# Antibody Fv design against an integron gene cassette protein

The target was a bacterial integron gene cassette protein, or possibly one domain of it.

Target sequence: MSEYKFTQYFENDVLLKRPYLKKEWCIRVIQNPLKCEPQENNRFRFWGIIPEFDNKILRVITLENKTTIHNAFPDRRFKL

Starting Fv: VH: EVQLVESGGGLVQPGGSLRLSCAASEFTIKKAFMSWVRQAPGKGLEWVSVIVSDSIILYADSVKGRFTISRDSSKNTLYLQMNSLRAEDTAVYYCARGDVYYGFDYWGQGTLVTVSS VL: DIQMTQPPSPLFASVGDRVTITCRASQSIFYNLAWYQQKPGKAPKLLIYKASTLQSGVPSRFSGSGSETEFTLTISSLQPDDFATYYCQQVGVRGPTFGQGTKVEIK

Folding the sequences together gives this model.
């Protein structure tokens, strides 16, 4: 099983700002995304559906290795 | 209990069109992931399409551009519009309710589509 | 695309046998796997999701195990009602895929 890690920013900022987020949601999105693409600063962004959260789309941002989660938030503007 | 009832299947010639319906009861179709899954005679299961929301709709490559999934919330009904039908589209078509991560927990009994000259 | 492979069909068994059906994924799907039972003329029935979690109402003689690329459905003591075709499925929004099925037939 791949090991997943969370940055200090995620632990100390993202989760405090968005206490409804579950770490397990981020891992599921990375493992089974609707879409994945590179972004600035050698990061990757993933989109996935969260059934437990009214089927909202979560954007998850990882570092270059795709297994260290840096940020996550609902993305109401996502379209395929 | 949750029920899904498909209709609209039948015999159609290659190149023809057909619209399948799936009436849902005991839950609101607008709030659920709804899929079409097909099974050719004597063959295995093949996912066809899913509607997650009005803006998130996905198709298998084999049907993309020919099939359109939609829903009508006022009738609590899922649809599959099938155009440019081919012999390989011959199958029983199931309507299924699913969670993205947990599989398809409720299925209709299917409606047969036969594409033959 | 993720391909799901099940062993050749049919699998012959007798009532009371321990039956094991395997499923292999072409790449890691972690625990995102479901098992279905299908009888002739009927829709599939969900048995197991997340590789090992039993769906409500499914007899406890059914169990699932495995992760990543190799998965197993086990029927601890086959009953007459269990002669059917069993499908594994990679569960995902973009292109869920099914194995070709394993039919369990009476010996």
């Amino acid at each position: 099983m791949s090991e997943y890690k969370f940055t200090q920013y995620f632990e100390n900022d993202v989760l405090l700002k968005r206490p409804y987020l579950k770490k397990e949601w981020c891992i599921r999105v990375i493992q089974n995304p609707l879409k994945c693409e590179p972004q600035e600063n050698n990061r990757f962004r993933f989109w996935g559906i969260i059934p437990e959260f009214d089927n909202k789309i979560l954007r998850v941002i990882t570092l270059e290795n795709k297994t260290t989660i840096h940020n996550a938030f609902p993305d109401r503007r996502f379209k395929l | 209990e949750v029920q899904l009832v498909e209709s609209g299947g039948g015999l159609v010639q290659p190149g023809g069109s057909l619209r399948l319906s799936c009436a849902a009861s005991e839950f609101t179709i607008k709030k659920a992931f709804m899929s079409w899954v097909r099974q050719a005679p004597g063959k295995g299961l093949e996912w066809v399409s899913v509607i997650v929301s009005d803006s998130i709709i996905l198709y298998a490559d084999s049907v993309k551009g020919r099939f359109t999934i939609s829903r009508d919330s006022s009738k609590n009904t899922l649809y599959l519009q099938m155009n440019s039908l081919r012999a390989e589209d011959t199958a029983v078509y199931y309507c299924a309710r699913g969670d993205v991560y947990y599989g398809f927990d409720y299925w209709g009994q299917g409606t047969l589509v036969t594409v033959s000259s | 695309d993720i391909q799901m492979t099940q062993p050749p069909s049919p699998l012959f068994a007798s009532v009371g046998d321990r039956v094991t059906i395997t499923c292999r994924a072409s790449q890691s799907i972690f625990y995102n796997l479901a098992w279905y039972q299908q009888k002739p003329g009927k829709a599939p029935k969900l048995l197991i999701y997340k590789a090992s979690t039993l769906q409500s109402g499914v007899p406890s003689r059914f169990s699932g195990s495995g992760s990543e690329t190799e998965f197993t459905l086990t029927i601890s003591s086959l009953q007459p009602d269990d002669f059917a075709t069993y499908y594994c499925q990679q569960v995902g929004v973009r292109g869920p895929t099914f194995g070709q099925g394993t039919k369990v037939e009476i010996k």

The site on the target took in helix residues R28 and Q31, strand residues L34, I49, N55 and I57, and loop residues Y4, N32, P33, P51, E52, F78 and L80. Antibody residues are marked VH or VL and numbered sequentially along each chain. All structures and outcomes here were computed, and no affinity was measured. Each trial was built on, and compared with, the best design so far, called the working design.

## CDR-L3, CDR-H1 and CDR-L2

Trial 1 made VL V91N, and the predicted verdict was improved binding. Both valine and asparagine at this CDR-L3 position hydrogen-bonded to target N32 through their backbone, so the gain probably came from the surroundings. VL N32 now touched target N32 and bonded to the backbone of target Q31, while the VL V93 backbone bonded to target N32. VH F33 lost contact with target N55. The mutation was carried forward.

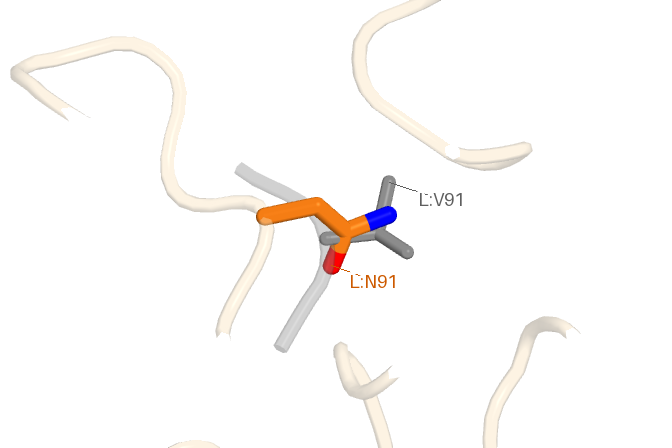
VL V91N, with no target residue near enough to draw; close-ups show old side chains in gray, new ones in orange and target residues in blue. Each close-up shows one of several predicted models, with close polar atoms joined by dashes; the text goes by what most predictions agree on, which may be fewer bonds.

In trial 2, VH F33M seemed to leave predicted complex formation unaffected. Methionine lay against target I49 as phenylalanine had, and VL V93 also reached that residue. Either hydrophobic side chain apparently suited this CDR-H1 position. The working design was unchanged.

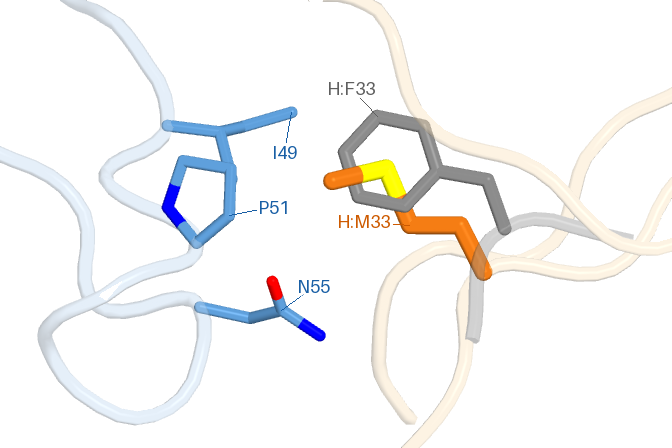
VH F33M with target I49, P51 and N55.

Trial 3's VL K50R mutant was expected to bind about as avidly as the working design. The CDR-L2 lysine had no consistent partner, and arginine, with the same charge, only grazed target Q31. Lysine stayed.

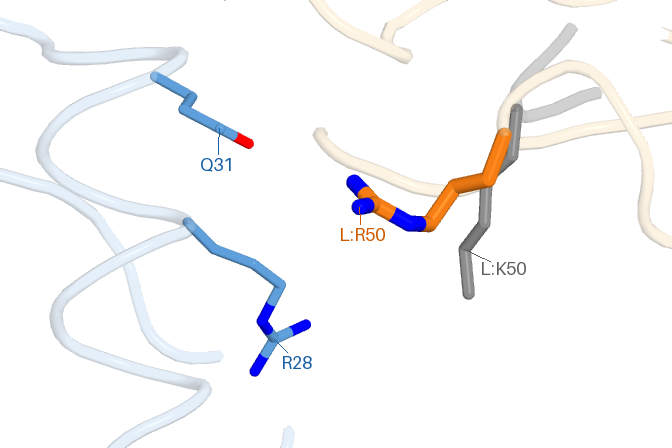
VL K50R with target R28 and Q31.

## Around target L34, I49 and P51

Trial 4 combined VH I56F with VL R94V, and predicted affinity fell sharply, with no reliable model of the complex. The CDR-H2 isoleucine had nestled among target L34, I57 and L80, and the CDR-L3 arginine had lain along target L34. A rigid ring may have crowded that patch, or valine may have been too short to replace arginine. Neither mutation was kept.

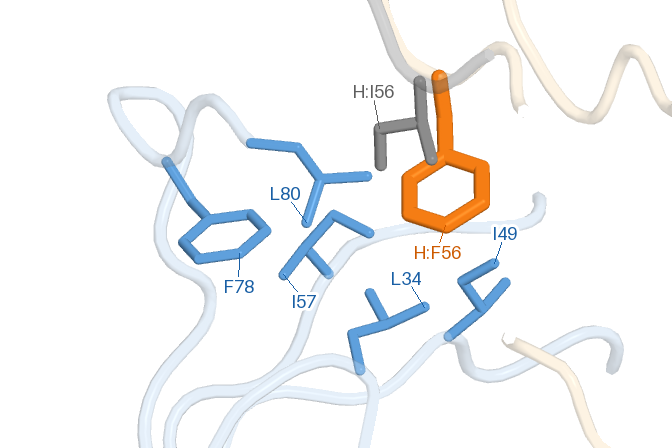
VH I56F with target L34, I49, I57, F78 and L80.

For trial 5, with VH V52L, VH Y101E and VL Y31L, the predicted verdict was greatly reduced binding. The Fv could not be placed with confidence. VH V52 had contacted target I49, and VL Y31 target M1. VH Y101, in CDR-H3, had rested against target R28 and P51 and bonded to the backbone of target I49. Glutamate might pair with arginine, but offers little nonpolar surface to cover it. The cause could not be isolated, and all three were dropped.

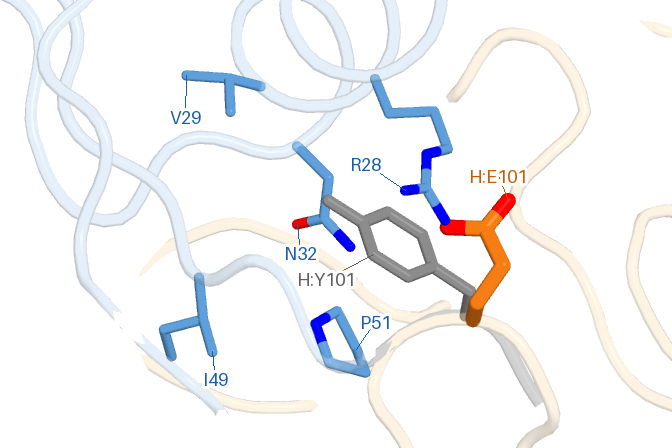
VH Y101E laid onto the earlier design's pose, with target R28, V29, N32, I49 and P51.

In trial 6, VH A32S, VH F33M and VL Y31S together seemed to favor the modelled complex. VH 32 had no regular partner before or after, VH 33 traded target I49 for a light touch on target N55, and VL 31 gave up target M1. VL R94 gained a hydrogen bond to the backbone of target P33, while VL N32 lost its packing against target N32. These contacts did not clearly explain the gain. VH F33M alone had been neutral, suggesting that the serines or the combination mattered. All three were carried forward.

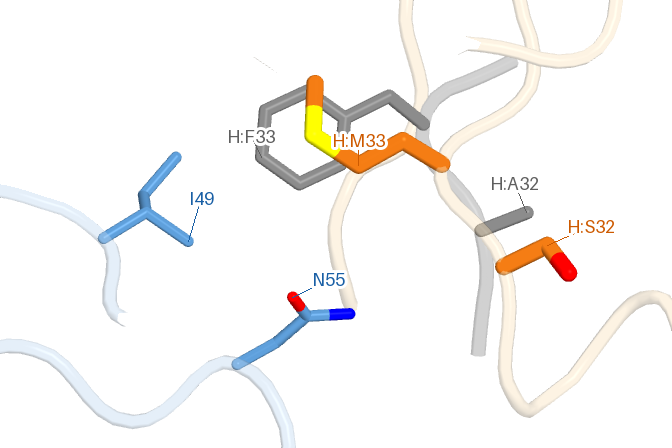
VH F33M and A32S with target I49 and N55.

## CDR-H3 and VL 32

Trial 7's VH D99I mutant was expected to bind less avidly. Both side chains contacted target P51, and VH Y101 gained contact with target N32. However, hydrogen bonds disappeared from the VH V100 backbone to target N32, from VH Y101 to the target I49 backbone, and from VL N32 to the target Q31 backbone. Aspartate may have helped shape CDR-H3 in a way a hydrophobic residue could not, and it was retained.

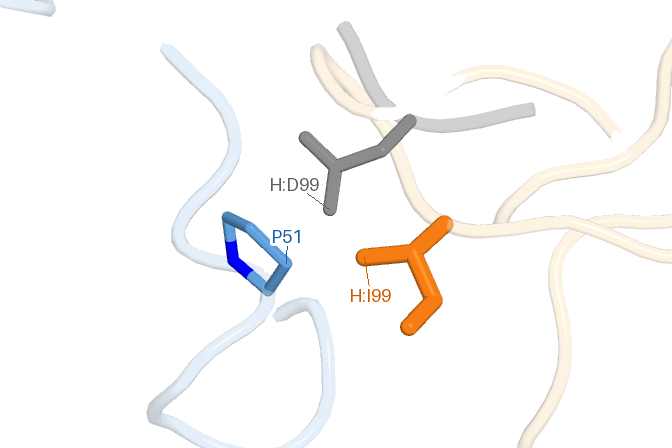
VH D99I with target P51.

Trial 8 introduced VH V52I, VH Y101D and VL N32G, and predicted affinity declined steeply. No dependable pose emerged. The original residues had supplied contact with target I49 and N55 (VH V52), cover for target R28 and P51 (VH Y101), and bonds to the target backbone (VH Y101 and VL N32). As in trial 5, a larger VH 52 came with an acidic VH 101, so their effects remained entangled. The set was discarded.

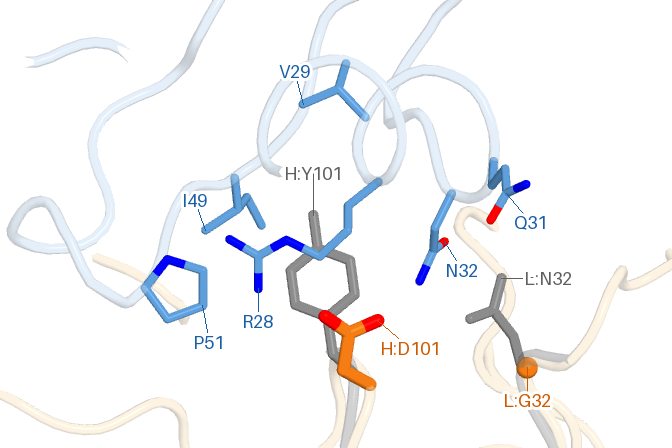
VH Y101D and VL N32G laid onto the earlier design's pose, with target R28, V29, Q31, N32, I49 and P51.

Trial 9 paired VH G98S with VH Y101L, and the predicted verdict was improved binding. VH 98 made no lasting target contact in either form. Leucine kept tyrosine's contact with target R28 but gave up target P51 and the bond to the target I49 backbone. VH V100 now settled against both of those residues, though its backbone bond to target N32 was lost, as was the VL R94 bond to target P33. The smaller leucine may have made room for valine, or serine may have steadied the loop. Both mutations entered the working design.

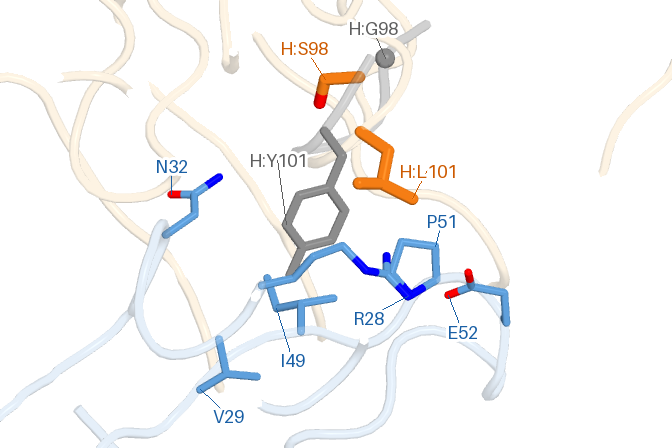
VH Y101L and G98S with target R28, V29, N32, I49, P51 and E52.

In trial 10, VL N32L seemed to strongly disfavor the modelled complex, which no longer had a credible pose. The CDR-L1 asparagine had only brushed target Q31 and N32, so light contact did not mean freedom to mutate. A small polar side chain probably suited these amide neighbors better than leucine. Asparagine was kept.

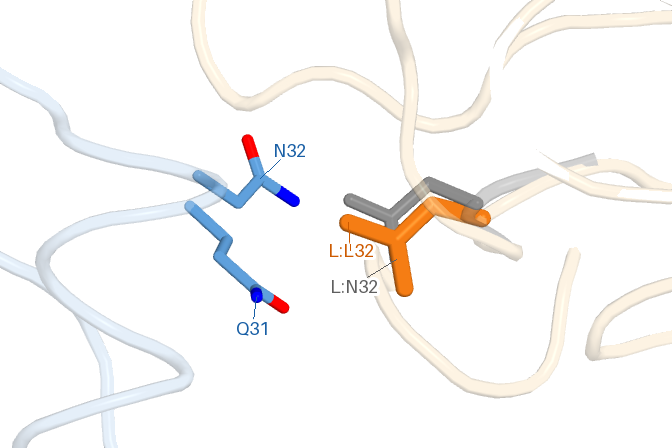
VL N32L laid onto the earlier design's pose, with target Q31 and N32.

## CDR-H2 and CDR-L3

Trial 11's mutant, carrying VH K31N, VH I57L and VL R94K, was expected to bind far less avidly. The VH positions kept their faint contacts with target N55 and L80, respectively. Arginine at VL 94 had lain against target L34 and bonded to its backbone, whereas lysine only skimmed target P33 and L34. VL V93 also lost its packing against target N32. Lysine preserves charge but lacks arginine's reach and broad hydrogen-bonding group, making it the likeliest cause. None was adopted.

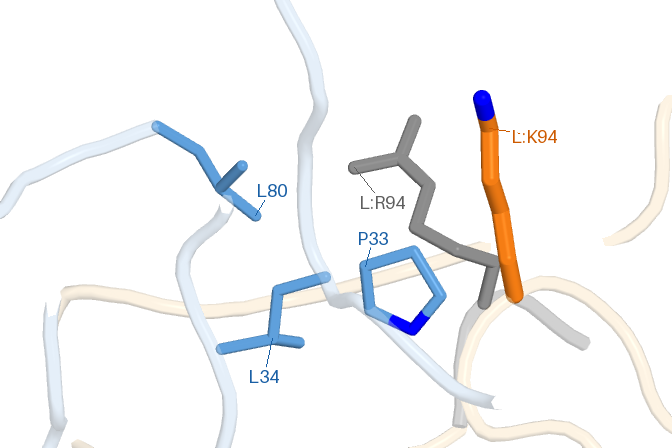
VL R94K with target P33, L34 and L80.

Trial 12 made VH S55A, I56G and V100T, and predicted affinity declined. VH A55 drew closer to target F78 and formed a backbone-to-backbone bond with target L80. VH K31 gained a salt bridge to target D54, and the VH D54 backbone bonded to target K79. However, glycine gave up nearly all of isoleucine's contact with target L34, I57, F78 and L80. Threonine exchanged valine's packing against target I49 and P51 for a bond to the target I49 backbone, and VL V93 eased off target N32. The new polar contacts apparently did not repay the lost hydrophobic ones, and the working design stood.

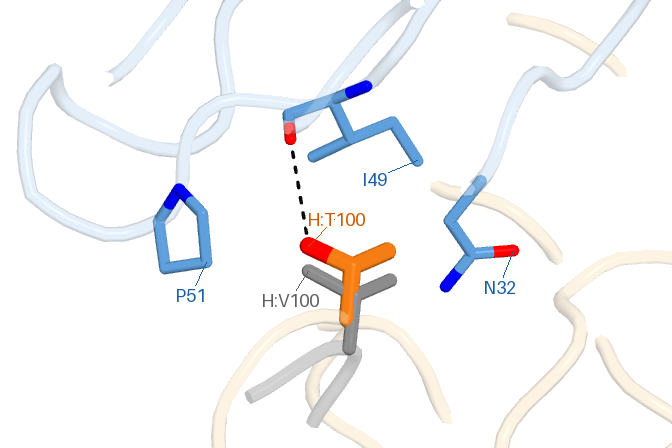
VH V100T with target N32, I49 and P51.

For trial 13, VH I57L alone, the predicted verdict was essentially unchanged binding. Both isomers only grazed target L80, although VH I56 lost contact with target L34. This suggested that trial 11's decline lay with its other mutations. Isoleucine stayed.

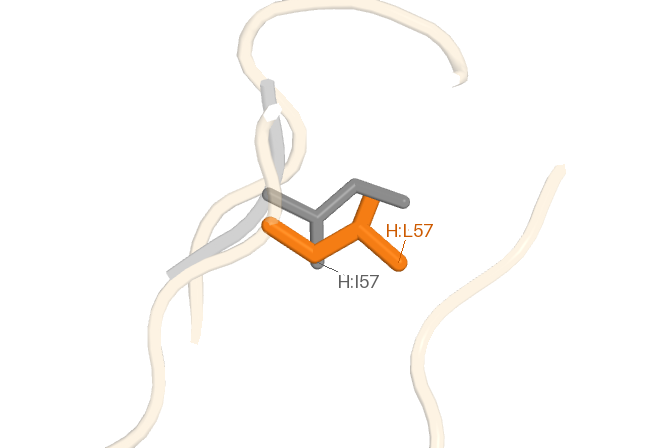
VH I57L, with no target residue near enough to draw.

In trial 14, VH L58V, VL N91A and VL R94K seemed to strongly disfavor the modelled complex. The shorter VH V58 scarcely reached target L80, which leucine had covered. VL A91 kept the backbone bond to target N32, but lysine again lost arginine's bond and close contact with target L34. VH V100 also parted from target I49, and VL V93 stopped packing against target N32. The repeat strengthened suspicion of VL R94K without isolating it. All three were dropped.

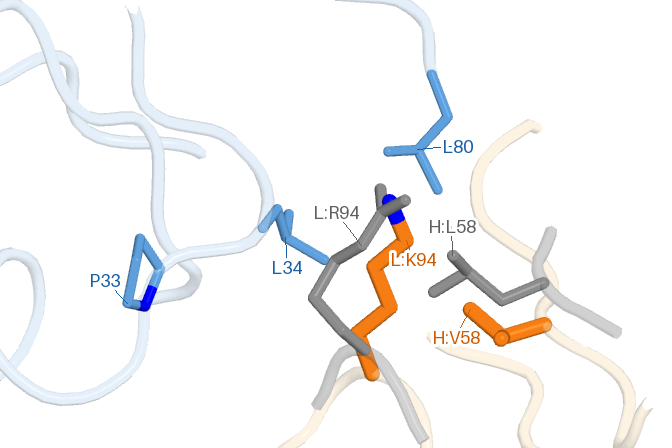
VL R94K and VH L58V with target P33, L34 and L80.

## CDR-L1 and neighboring loops

Trial 15's VL N32G and G92R mutant was expected to bind less avidly. Glycine lost asparagine's light contact with target Q31 and N32. Arginine at VL 92, where glycine had brushed target N32, touched both only faintly, and VL V93 again lost its packing there. This polar corner may have needed the asparagine, or had little room for arginine. Neither was kept.

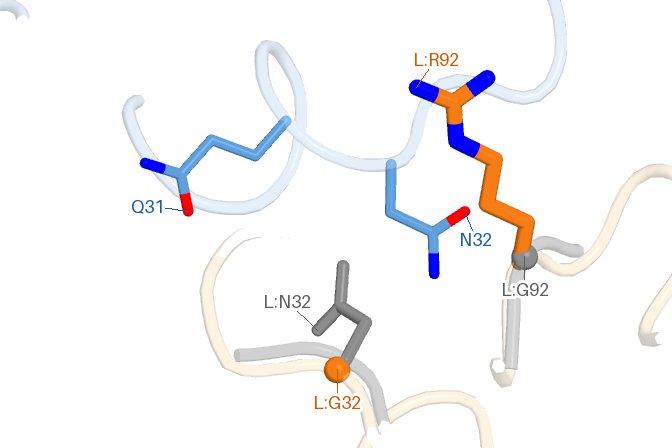
VL N32G and G92R with target Q31 and N32.

Trial 16 made VL F30H, and predicted affinity hardly departed from the working design. Both rings rested against target Q31, suggesting that a flat face mattered more than hydrophobicity. Phenylalanine remained.

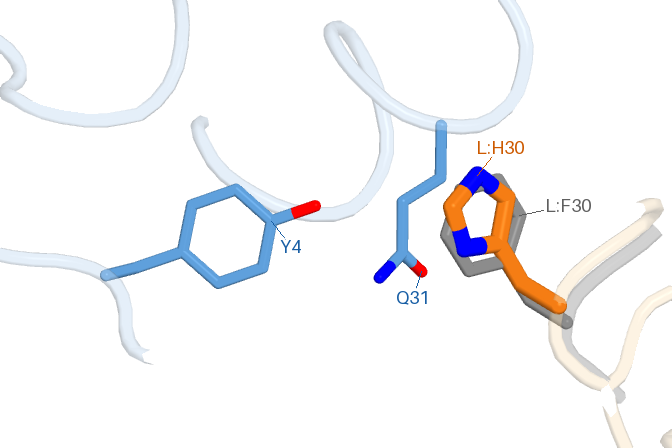
VL F30H with target Y4 and Q31.

For trial 17, with VH D99L, VH V100N and VL F30S, the predicted verdict was greatly reduced binding. The Fv sat differently on the target. VH 99 left target P51, VH 100 traded target I49 and P51 for glancing contact with target D54 and N55, and VL 30 drifted from target Q31 toward target E24 and E52. VH Y102 reached target P51 and the target E52 backbone, and VH L58 replaced VH I56 against target L34. VH M33 and V52 both lost target I49. Uncovering that hydrophobic residue probably contributed, though no single mutation could be blamed. The set was discarded.

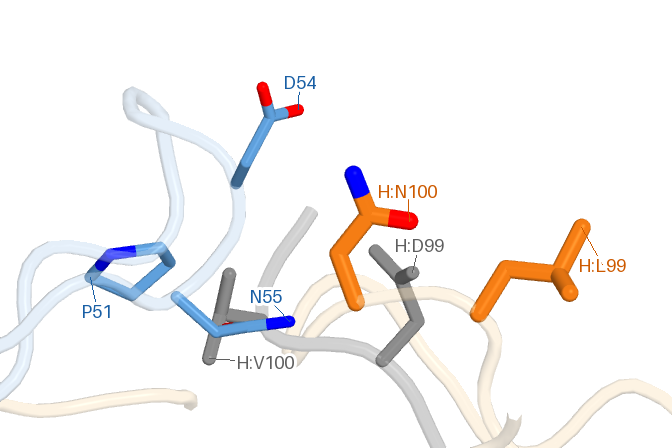
VH V100N and D99L with target P51, D54 and N55, the old binder laid onto the new pose.

## The complex and what the target wants

The best design came from trial 9 and carried VH A32S, F33M, G98S and Y101L with VL Y31S and V91N. It was predicted to bind far better than the start, with a confidently modelled interface.

Final Fv: VH: EVQLVESGGGLVQPGGSLRLSCAASEFTIKKSMMSWVRQAPGKGLEWVSVIVSDSIILYADSVKGRFTISRDSSKNTLYLQMNSLRAEDTAVYYCARSDVLYGFDYWGQGTLVTVSS VL: DIQMTQPPSPLFASVGDRVTITCRASQSIFSNLAWYQQKPGKAPKLLIYKASTLQSGVPSRFSGSGSETEFTLTISSLQPDDFATYYCQQNGVRGPTFGQGTKVEIK

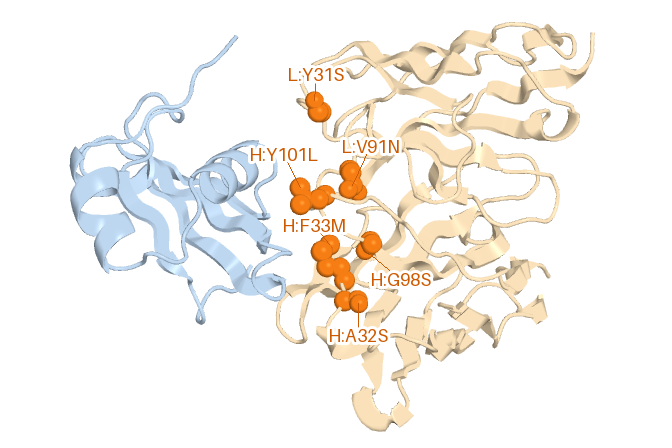
The whole final complex, with the target in pale blue, the binder in pale orange and side chains that differ from the start as orange spheres.

The predictions favored hydrophobic cover of two target patches. VH M33, V52 and V100 covered target I49, with VH V100 and D99 against target P51 and VH L101 beside them on target R28. VH I56 met target L34, I57, F78 and L80, supported by VH L58 at target L80.

Along target Q31 to L34, they favored a ring at VL 30, asparagine at VL 32 and 91, backbone bonds from VL N91 and V93 to target N32, and arginine at VL 94 to lie along target L34 and bond to its backbone.

The clearest mutations to avoid, each predicted to weaken binding alone, were VL N32L and VH D99I. Evidence from combinations also argued against replacing VL R94, even with lysine, putting glycine or phenylalanine at VH 56, enlarging VH 52, making VH 100 polar, or making VH 101 acidic.